Reading an antibody interface with an Alteromonas DUF4265 protein

An arginine, long, flexible and positively charged, sits just before the end of our target sequence. The target is a DUF4265 domain-containing protein from Alteromonas, possibly one domain of it, and the binder is an antibody Fv. Every structure and every shift in binding here comes from computation, and none is confirmed by measurement.

The target: MDLYIGKGIDSLLFGITENEAQKLLGSPDKSYFTDSGCKRIQYNELEIELSFEPDSDNRLGWLEVHNKEAKLFGSSLIGLSEKTAVELLSSMLNSKPKYDDFGGFTSINYEDEWLELQVQFGIVKCINFGVLFRENGAPSWPRT

The starting design: VH: EVQLQESGAELMKPGASVKISCKATGYTSKNNYTEWIKQRPGHSLEWIGEILITLGIAYYNEKVKGKVTFTADASSNTAYMQLSSLTSEDSAVYYCARYDDDDYYWGQGTTLTVSS VL: DIELTQSPATLSVTPGDSVSLSCRASQSILNYLHWYQQKSHESPRLLIKYASESVSGIPSRFSGSGSGTDFTLSINSVETEDFGVYFCQQSSQLPATFGGGTKLDIK

A model of the two together, with the target as the first chain:
Amino acid sequence: MDLYIGKGIDSLLFGITENEAQKLLGSPDKSYFTDSGCKRIQYNELEIELSFEPDSDNRLGWLEVHNKEAKLFGSSLIGLSEKTAVELLSSMLNSKPKYDDFGGFTSINYEDEWLELQVQFGIVKCINFGVLFRENGAPSWPRT
Amino acid sequence: EVQLQESGAELMKPGASVKISCKATGYTSKNNYTEWIKQRPGHSLEWIGEILITLGIAYYNEKVKGKVTFTADASSNTAYMQLSSLTSEDSAVYYCARYDDDDYYWGQGTTLTVSS
Amino acid sequence: DIELTQSPATLSVTPGDSVSLSCRASQSILNYLHWYQQKSHESPRLLIKYASESVSGIPSRFSGSGSGTDFTLSINSVETEDFGVYFCQQSSQLPATFGGGTKLDIK
């Protein structure tokens, strides 16, 4: 399972519809709506959650990854210490993260990359990331 | 109107290095990957890799690791591909391309000839 | 890597003929298959996206079909401007890969 900044997970690409995602992955184990109206679907075996964005024609715009086998830049970050994960990303990214403490977890945000690490008890627990945007605020959908 | 403008043809000696440029003009997002594609005479098109010019994030075909380096200048909307340790197998046309807003834009191609 | 096999390698036709070009994938790529035309000394040009979706500015005589592993590009009533090489390309997974091409020649 390889994560690609601004693109998605393997063949699961930002910009696909929920119907297209279900053709790739099958029926989800759970679905719900967030307070902002995003439709979320969960795949328990893959340990991922997909978010379909109403402001982007209900296309896949955000991914939450809990699977420790997931690789970003060829490395498995989930299960690493916060320090080790941030040091690794600092060798691959030019930007510095912003830290926010929410009591139950720490959010480490790379805002330009649309990348977030969530840390509990000093350990990376999930990787969240989304589509990149044009200067006018419209998504830069990946595709060939 | 989006256009991708590549640098001109190159004639190089074996063992040298070359840097090919691709400048994007018109209404196009710097947050869409700029791709590089190789076409040797008598061979299929080969995807070399891609770069986000704003962030410098690059992905390479495993087959070209150690041969190719991508760089970019975001202020000029320009991507660069450097090929090192040139051999006759590097003689090809090199295209840049960018998918943006349901269209797929291609550069005119850069012909690289490595003398034997 | 996903291998794409195009057939035939060369197809000789008279203008006005209708033709079908085949592309076969080594594993399922759903509908993530795109068709390109390349004329001599030119960059490739996108004809069909996602197996069957039309592209703005492309003549309606070009159409695509298929899903999974077997794909077809159809050209109804070939015109002299259509001669060149046709490539399929998958975007299902990195690295992106291309078929070997089908050359459409005038008979």
């Amino acid at each position: 399972m390889d994560l690609y900044i601004g693109k998605g997970i393997d063949s699961l690409l930002f910009g696909i519809t929920e119907n297209e995602a279900q053709k790739l992955l099958g029926s989800p184990d759970k679905s719900y709506f967030t307070d902002s109206g995003c439709k979320r679907i969960q795949y328990n075996e893959l340990e991922i959650e997909l978010s379909f964005e109403p402001d982007s024609d209900n296309r896949l715009g955000w991914l939450e990854v809990h699977n420790k086998e997931a690789k970003l830049f060829g490395s498995s970050l989930i299960g690493l210490s916060e320090k080790t994960a941030v040091e690794l990303l600092s060798s691959m990214l030019n930007s510095k993260p912003k830290y926010d403490d929410f009591g139950g977890f720490t959010s480490i945000n790379y805002e330009d990359e649309w990348l977030e690490l969530q840390v509990q008890f000093g350990i990376v627990k999930c990787i969240n990331f989304g589509v990149l945007f044009r200067e006018n605020g419209a998504p830069s959908w990946p595709r060939t | 109107e989006v256009q991708l403008q590549e640098s001109g043809a190159e004639l190089m000696k074996p063992g040298a290095s070359v840097k090919i440029s691709c400048k994007a003009t018109g209404y196009t997002s710097k947050n869409n990957y700029t791709e590089w594609i190789k076409q040797r005479p008598g061979h299929s098109l080969e995807w070399i890799g891609e770069i986000l010019i704003t962030l410098g994030i690059a992905y390479y075909n495993e087959k070209v690791k150690g041969k190719v380096t991508f760089t970019a200048d975001a202020s000029s909307n320009t991507a660069y591909m450097q090929l090192s340790s040139l051999t006759s197998e590097d003689s090809a046309v090199y295209y840049c391309a960018r998918y943006d807003d349901d269209d797929y834009y291609w550069g005119q191609g850069t012909t690289l000839t490595v003398s034997s | 890597d996903i291998e794409l096999t195009q057939s035939p390698a060369t197809l000789s036709v008279t203008p006005g003929d209708s033709v079908s070009l085949s592309c076969r994938a080594s594993q399922s790529i759903l509908n993530y298959l795109h068709w390109y035309q390349q004329k001599s000394h030119e960059s490739p040009r996108l004809l069909i996206k996602y197996a069957s979706e039309s592209v703005s500015g492309i003549p309606s005589r070009f159409s695509g079909s298929g899903s999974g592993t077997d794909f077809t590009l159809s050209i109804n009533s070939v015109e002299t401007e259509d001669f060149g090489v046709y490539f399929c390309q998958q975007s299902s997974q990195l690295p992106a890969t291309f078929g070997g091409g089908t050359k459409l020649d005038i008979k």

Numbering runs sequentially along each chain. Binder residues carry VH or VL, and all others belong to the target. The site is mostly loops, including the stretch from Y4 to K7 and the tail from L132 to T144, with helical D112 and E113 alongside. Each mutant is built on, and compared with, the best design so far, our working design.

1. Is VH Y27->Q, in CDR-H1, bad news for binding? Yes, the prediction is very bad news. The tyrosine lies against R134 and hydrogen-bonds to N136. Glutamine can still form hydrogen bonds but offers no aromatic face for an arginine to rest on. That may matter, though the mutant cannot be placed reliably enough to tell. We keep the starting design.

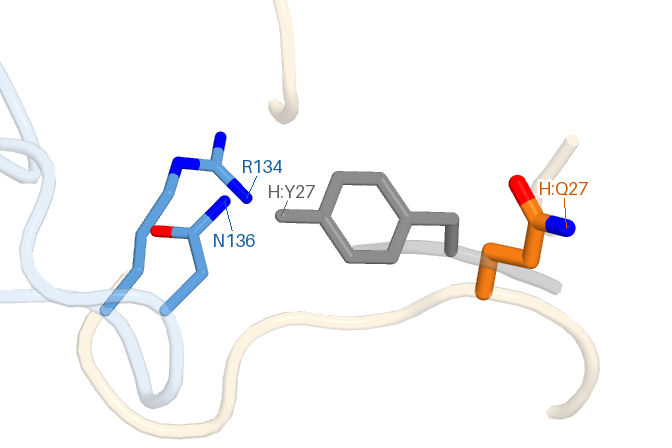
VH Y27->Q beside target R134 and N136, with the old side chain gray, the new one orange and target residues blue. Only one of the repeated predictions is pictured each time, with dashes for its possible hydrogen bonds; some don't hold up in repeat predictions, and the text doesn't count them.

2. What happens to affinity with VH D100->E, in CDR-H3? It is predicted to fall steeply. The aspartate forms a salt bridge with R134, and glutamate carries the same charge one carbon farther out. Perhaps the reach or the loop shape no longer suits, but there is no dependable model of the complex to check. The aspartate stays.

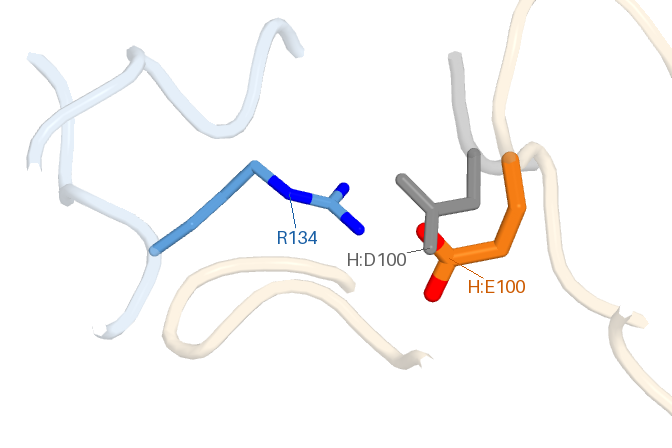
VH D100->E near target R134, with the mutant laid onto the earlier design's pose.

3. Should VH Y27->D/VH I57->V/VL S91->T bind worse than the working design? Yes, far worse by prediction. The ring beside R134 goes, and VH I57 in CDR-H2 loses a carbon from the side chain that meets hydrophobic I5, F73 and L93. VL S91 in CDR-L3 only grazes L13 and T144 beforehand. With no trustworthy pose and three changes at once, we cannot assign blame, and we keep none.

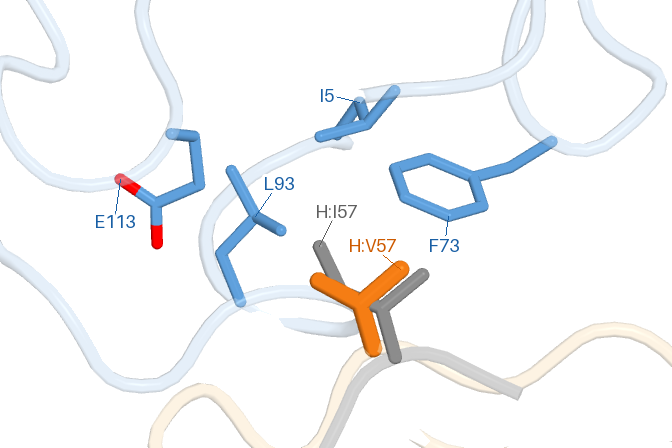
VH I57->V with target I5, F73, L93 and E113.

4. Would you rate VH Y27->F as positive, negative or null for predicted affinity? Negative, most likely. Only the hydroxyl goes, yet the ring no longer holds onto R134 and the N136 hydrogen bond disappears. VH T28 and VH K30 pick up R134 and E135, while VH N32 lets go of S140 and W141, and VH L52 of L132. Since glutamine also fares poorly, ring and hydroxyl together may help seat this loop. The tyrosine stays.

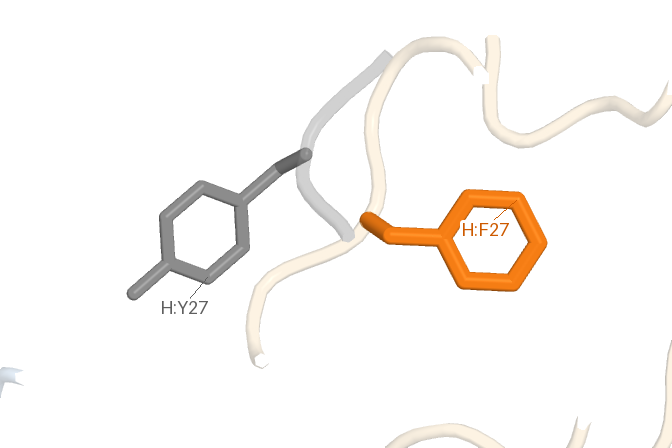
VH Y27->F, with the old binder laid onto the new pose and no target residue close enough to draw.

5. If we drop VH Y104->I, do we miss a better binder? No, it is predicted to bind about the same. Neither side chain at this CDR-H3 position touches the target steadily. Elsewhere, gains such as a salt bridge from VH D102 to R143 come with losses, including the contacts of VH Y27, so those particular contacts seem dispensable after all. The working design stands.

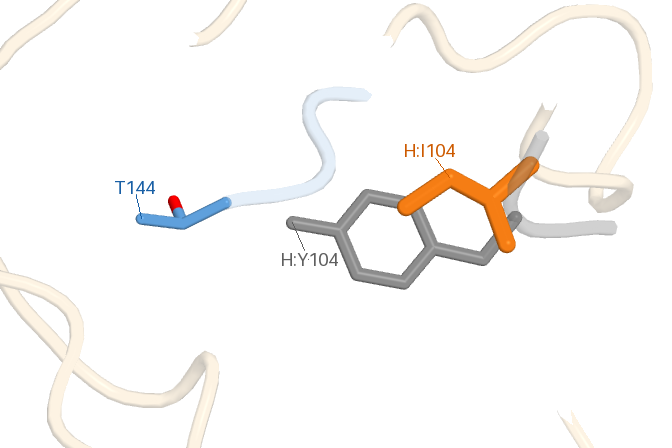
VH Y104->I near target T144.

6. Suppose I claim that VH Y33->W, in CDR-H1, makes a better binder. Do you agree? You should, since predicted binding improves. Tyrosine hydrogen-bonds to the backbone of I5 and leans on K7. Tryptophan gives up the bond but stays against the lysine, whose long carbon chain may suit the broader ring. VH Y59 now reaches K7 too, VH D101 pairs with R134, and the S140 hydrogen bond passes from VH S29 to the backbone of VH N31. VH Y27 loses its contacts again. This becomes the working design.

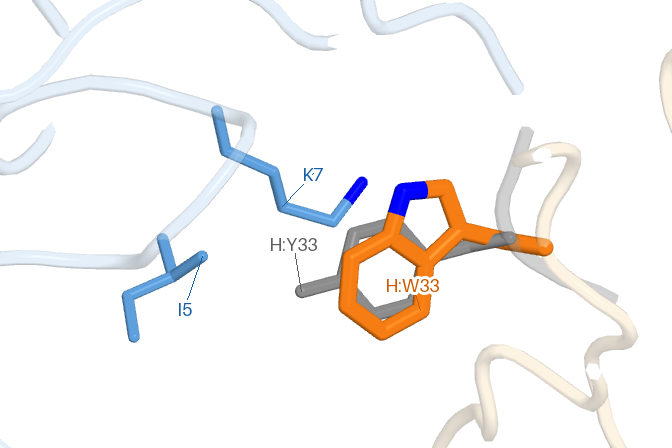
VH Y33->W with target I5 and K7.

7. Does VH L55->Y, in CDR-H2, spell trouble for binding? Yes, serious trouble is predicted. The leucine nestles against helical D112 and E113. A longer, rigid ring may simply not fit there, although the mutant's placement is too uncertain to show a clash. We keep leucine.

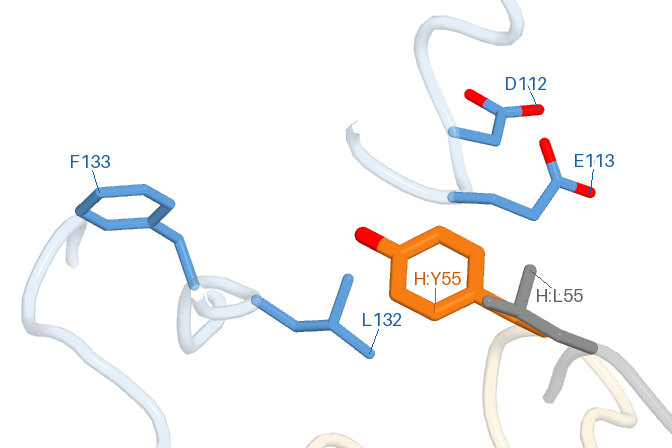
VH L55->Y with target D112, E113, L132 and F133.

8. Where does affinity go with VH S29->F/VL Y50->F/VL A96->Y? Up, by prediction. VH S29 only brushes R134 and E135, whereas phenylalanine settles against R134. In CDR-L2, VL Y50 hardly reaches R143, but VL F50 meets both R143 and T144. In CDR-L3, the new VL Y96 hydrogen-bonds to K7 and touches R143, where alanine had no lasting contact. VH Y104 also gains a hydrogen bond to R143. Aromatic rings suit the flat, charged ends of arginines, a plausible reason for the gain, but no single change earns the credit. All three enter the working design.

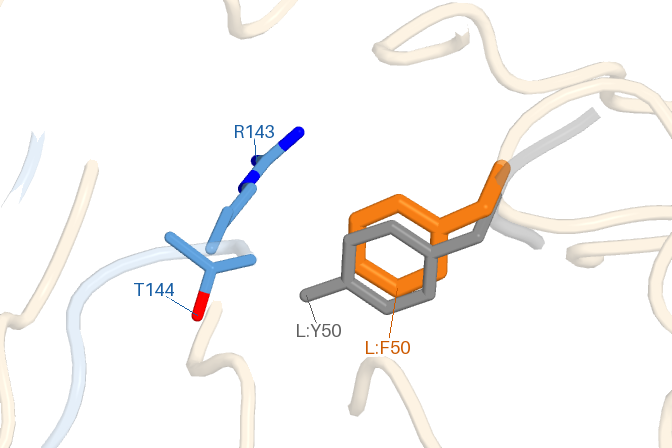
VL Y50->F with target R143 and T144.

9. Should we expect VL Y96->E to bind worse than the working design? No, it is modelled as about the same. Glutamate gives up the K7 hydrogen bond and the R143 contact and touches T144 instead. It forms no salt bridge with either basic residue, so a nearby opposite charge is evidently no guarantee of pairing. The tyrosine seems replaceable, but we retain it.

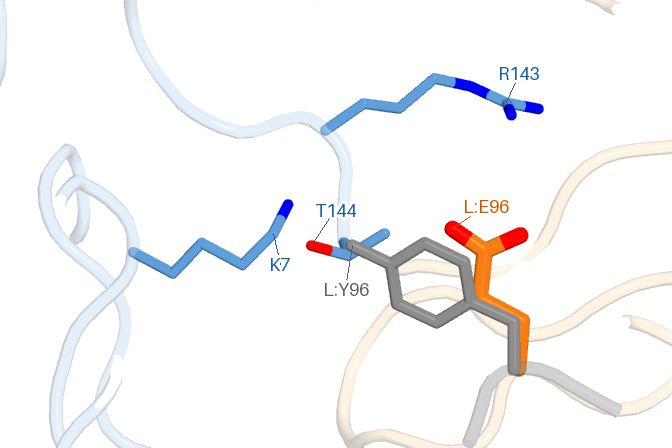
VL Y96->E with target K7, R143 and T144.

10. Is VH Y99->D, in CDR-H3, positive, negative or null for predicted affinity? Positive, most likely. This tyrosine lay along P142, R143 and T144 at the start, but has no stable contact in the working design. Aspartate sits against R143, forms a salt bridge with it, and hydrogen-bonds to T144, backbone included. VH D101 also bonds to T144 and VL H34 engages R143, while VH E35 and VH Y104 release that arginine. A short acid seems well matched to this basic, polar tail. We carry it forward.

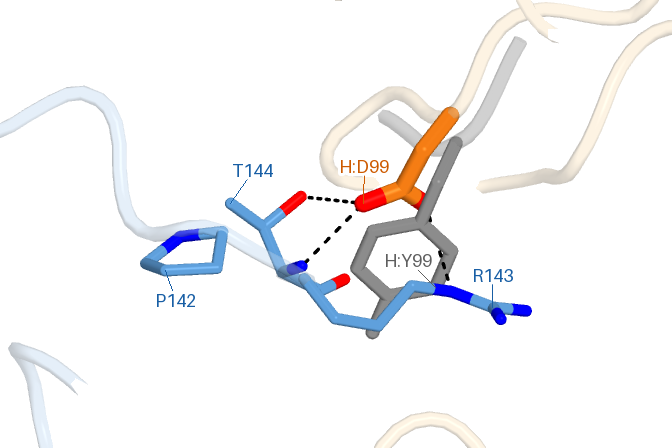
VH Y99->D with target P142, R143 and T144.

11. Would passing over VL L94->I, in CDR-L3, cost us a better binder? No, predicted binding is about level. Both isomers rest against Y4 and K7, so this spot apparently accepts either branching pattern. The leucine remains.

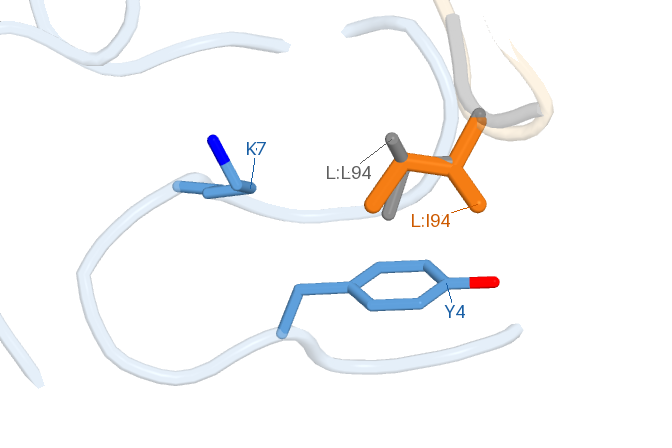
VL L94->I with target Y4 and K7.

12. Say I tell you VH I57->L/VH Y59->S/VL L94->F binds better than the working design. Agree or disagree? Disagree, for it is predicted to bind much worse. The changes reshape the side chain against I5, F73 and L93, remove the CDR-H2 tyrosine that covers Y4 and K7 and bonds to the I5 backbone, and add bulk beside Y4 and K7. Losing the tyrosine is a natural suspect, but no credible pose emerges and the changes are not separated. We keep none.

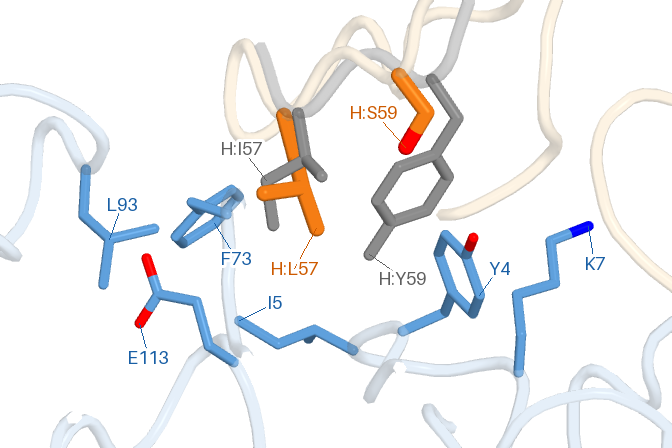
VH I57->L/VH Y59->S with target Y4, I5, K7, F73, L93 and E113.

13. Is VH F29->S/VH W33->F/VL F50->Y bad news for binding? Yes, a large loss is predicted. Serine only skims R134, a smaller ring now meets K7, and VL Y50 keeps R143 but loses T144. VH D101 and VL H34 also release the tail, while VH N32 gains a hydrogen bond to S140. The result fits the idea that the displaced rings help, without saying which matters most. The working design stands.

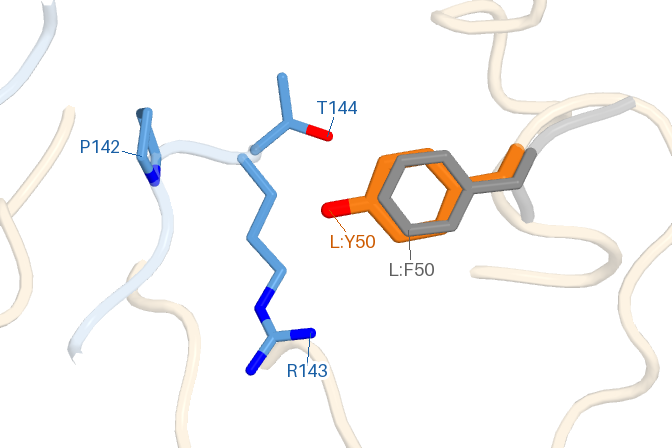
VL F50->Y with target P142, R143 and T144.

14. What becomes of affinity with VH L52->N/VH D99->G/VL L94->M? It is predicted to fall. VH position 52 only grazes L132 either way, and methionine keeps the contacts with Y4 and K7. Glycine, however, forfeits everything VH D99 does with R143 and T144. VH E35 resumes its salt bridge to R143, and CDR-H1 shifts, with VH F29 moving from R134 to N136. The missing aspartate is the likeliest cause, though it is not tested alone. We adopt none of these.

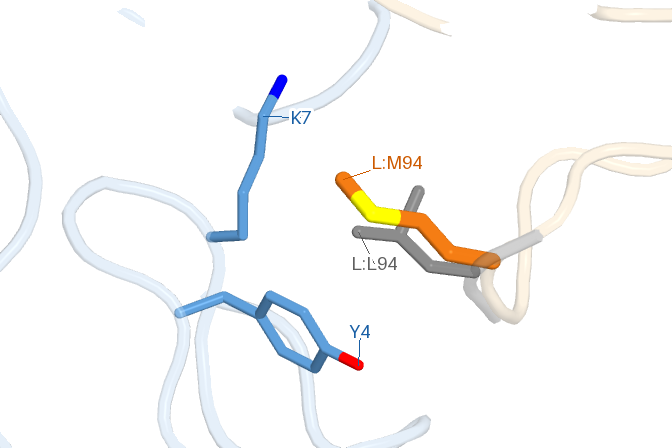
VL L94->M with target Y4 and K7.

15. Should VL H34->F, in CDR-L1, bind worse than the working design? No, about the same is expected. Phenylalanine stays against R143 but cannot make the histidine's hydrogen bond, and VH K30 gains a contact with R134. A ring seems to suffice here, perhaps because the arginine has other polar partners. We keep histidine.

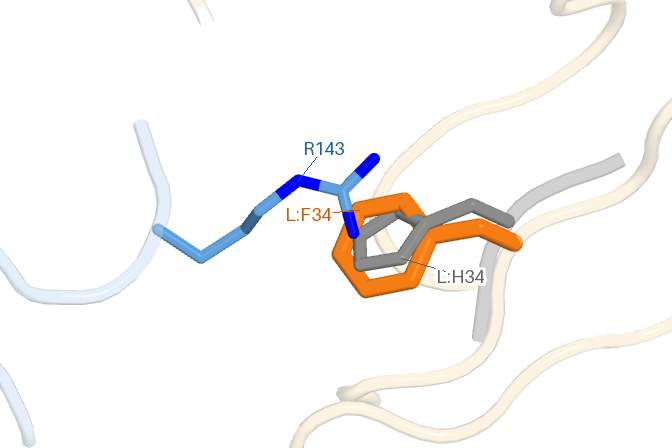
VL H34->F with target R143.

The best design overall is mutant 10, carrying VH S29->F/VH Y33->W/VH Y99->D/VL Y50->F/VL A96->Y. It is predicted to bind far better than the start, with a confidently modelled interface.

The final design: VH: EVQLQESGAELMKPGASVKISCKATGYTFKNNWTEWIKQRPGHSLEWIGEILITLGIAYYNEKVKGKVTFTADASSNTAYMQLSSLTSEDSAVYYCARDDDDDYYWGQGTTLTVSS VL: DIELTQSPATLSVTPGDSVSLSCRASQSILNYLHWYQQKSHESPRLLIKFASESVSGIPSRFSGSGSGTDFTLSINSVETEDFGVYFCQQSSQLPYTFGGGTKLDIK

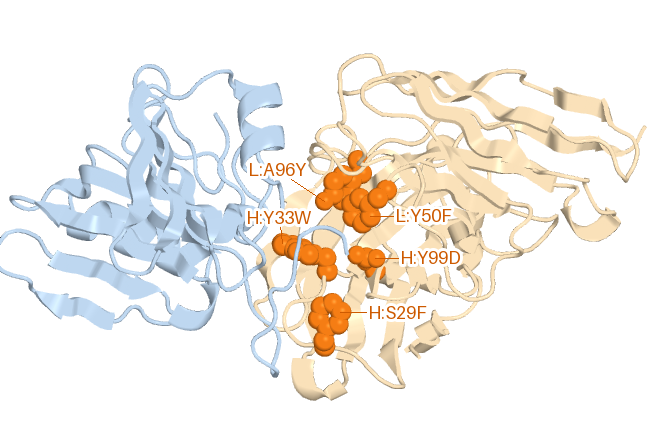
The whole final complex, with the target pale blue, the binder pale orange and side chains that differ from the start as orange spheres.

What does this target want from a binder? The predictions favor surrounding its basic residues with acids and aromatic rings. At R143 and T144, that means a short acid at VH 99, with rings at VL 50 and VL 34 and hydrogen bonds from VL Y36 and VL Q89. At K7, it means tryptophan at VH 33 alongside VH Y59 and the salt bridge from VH E50. R134 is met by VH F29 and VH D101, and the hydrophobic patch of I5, F73 and L93 by VH I57. The support for VH F29, VL F50, VH I57 and VH Y59 comes only from combined changes and modelled contacts.

The predictions leave room for leucine or isoleucine at VL 94, tyrosine or glutamate at VL 96, and histidine or phenylalanine at VL 34. They argue against tyrosine at VH 55, against lengthening VH D100 to glutamate and, at least in the starting design, against replacing VH Y27.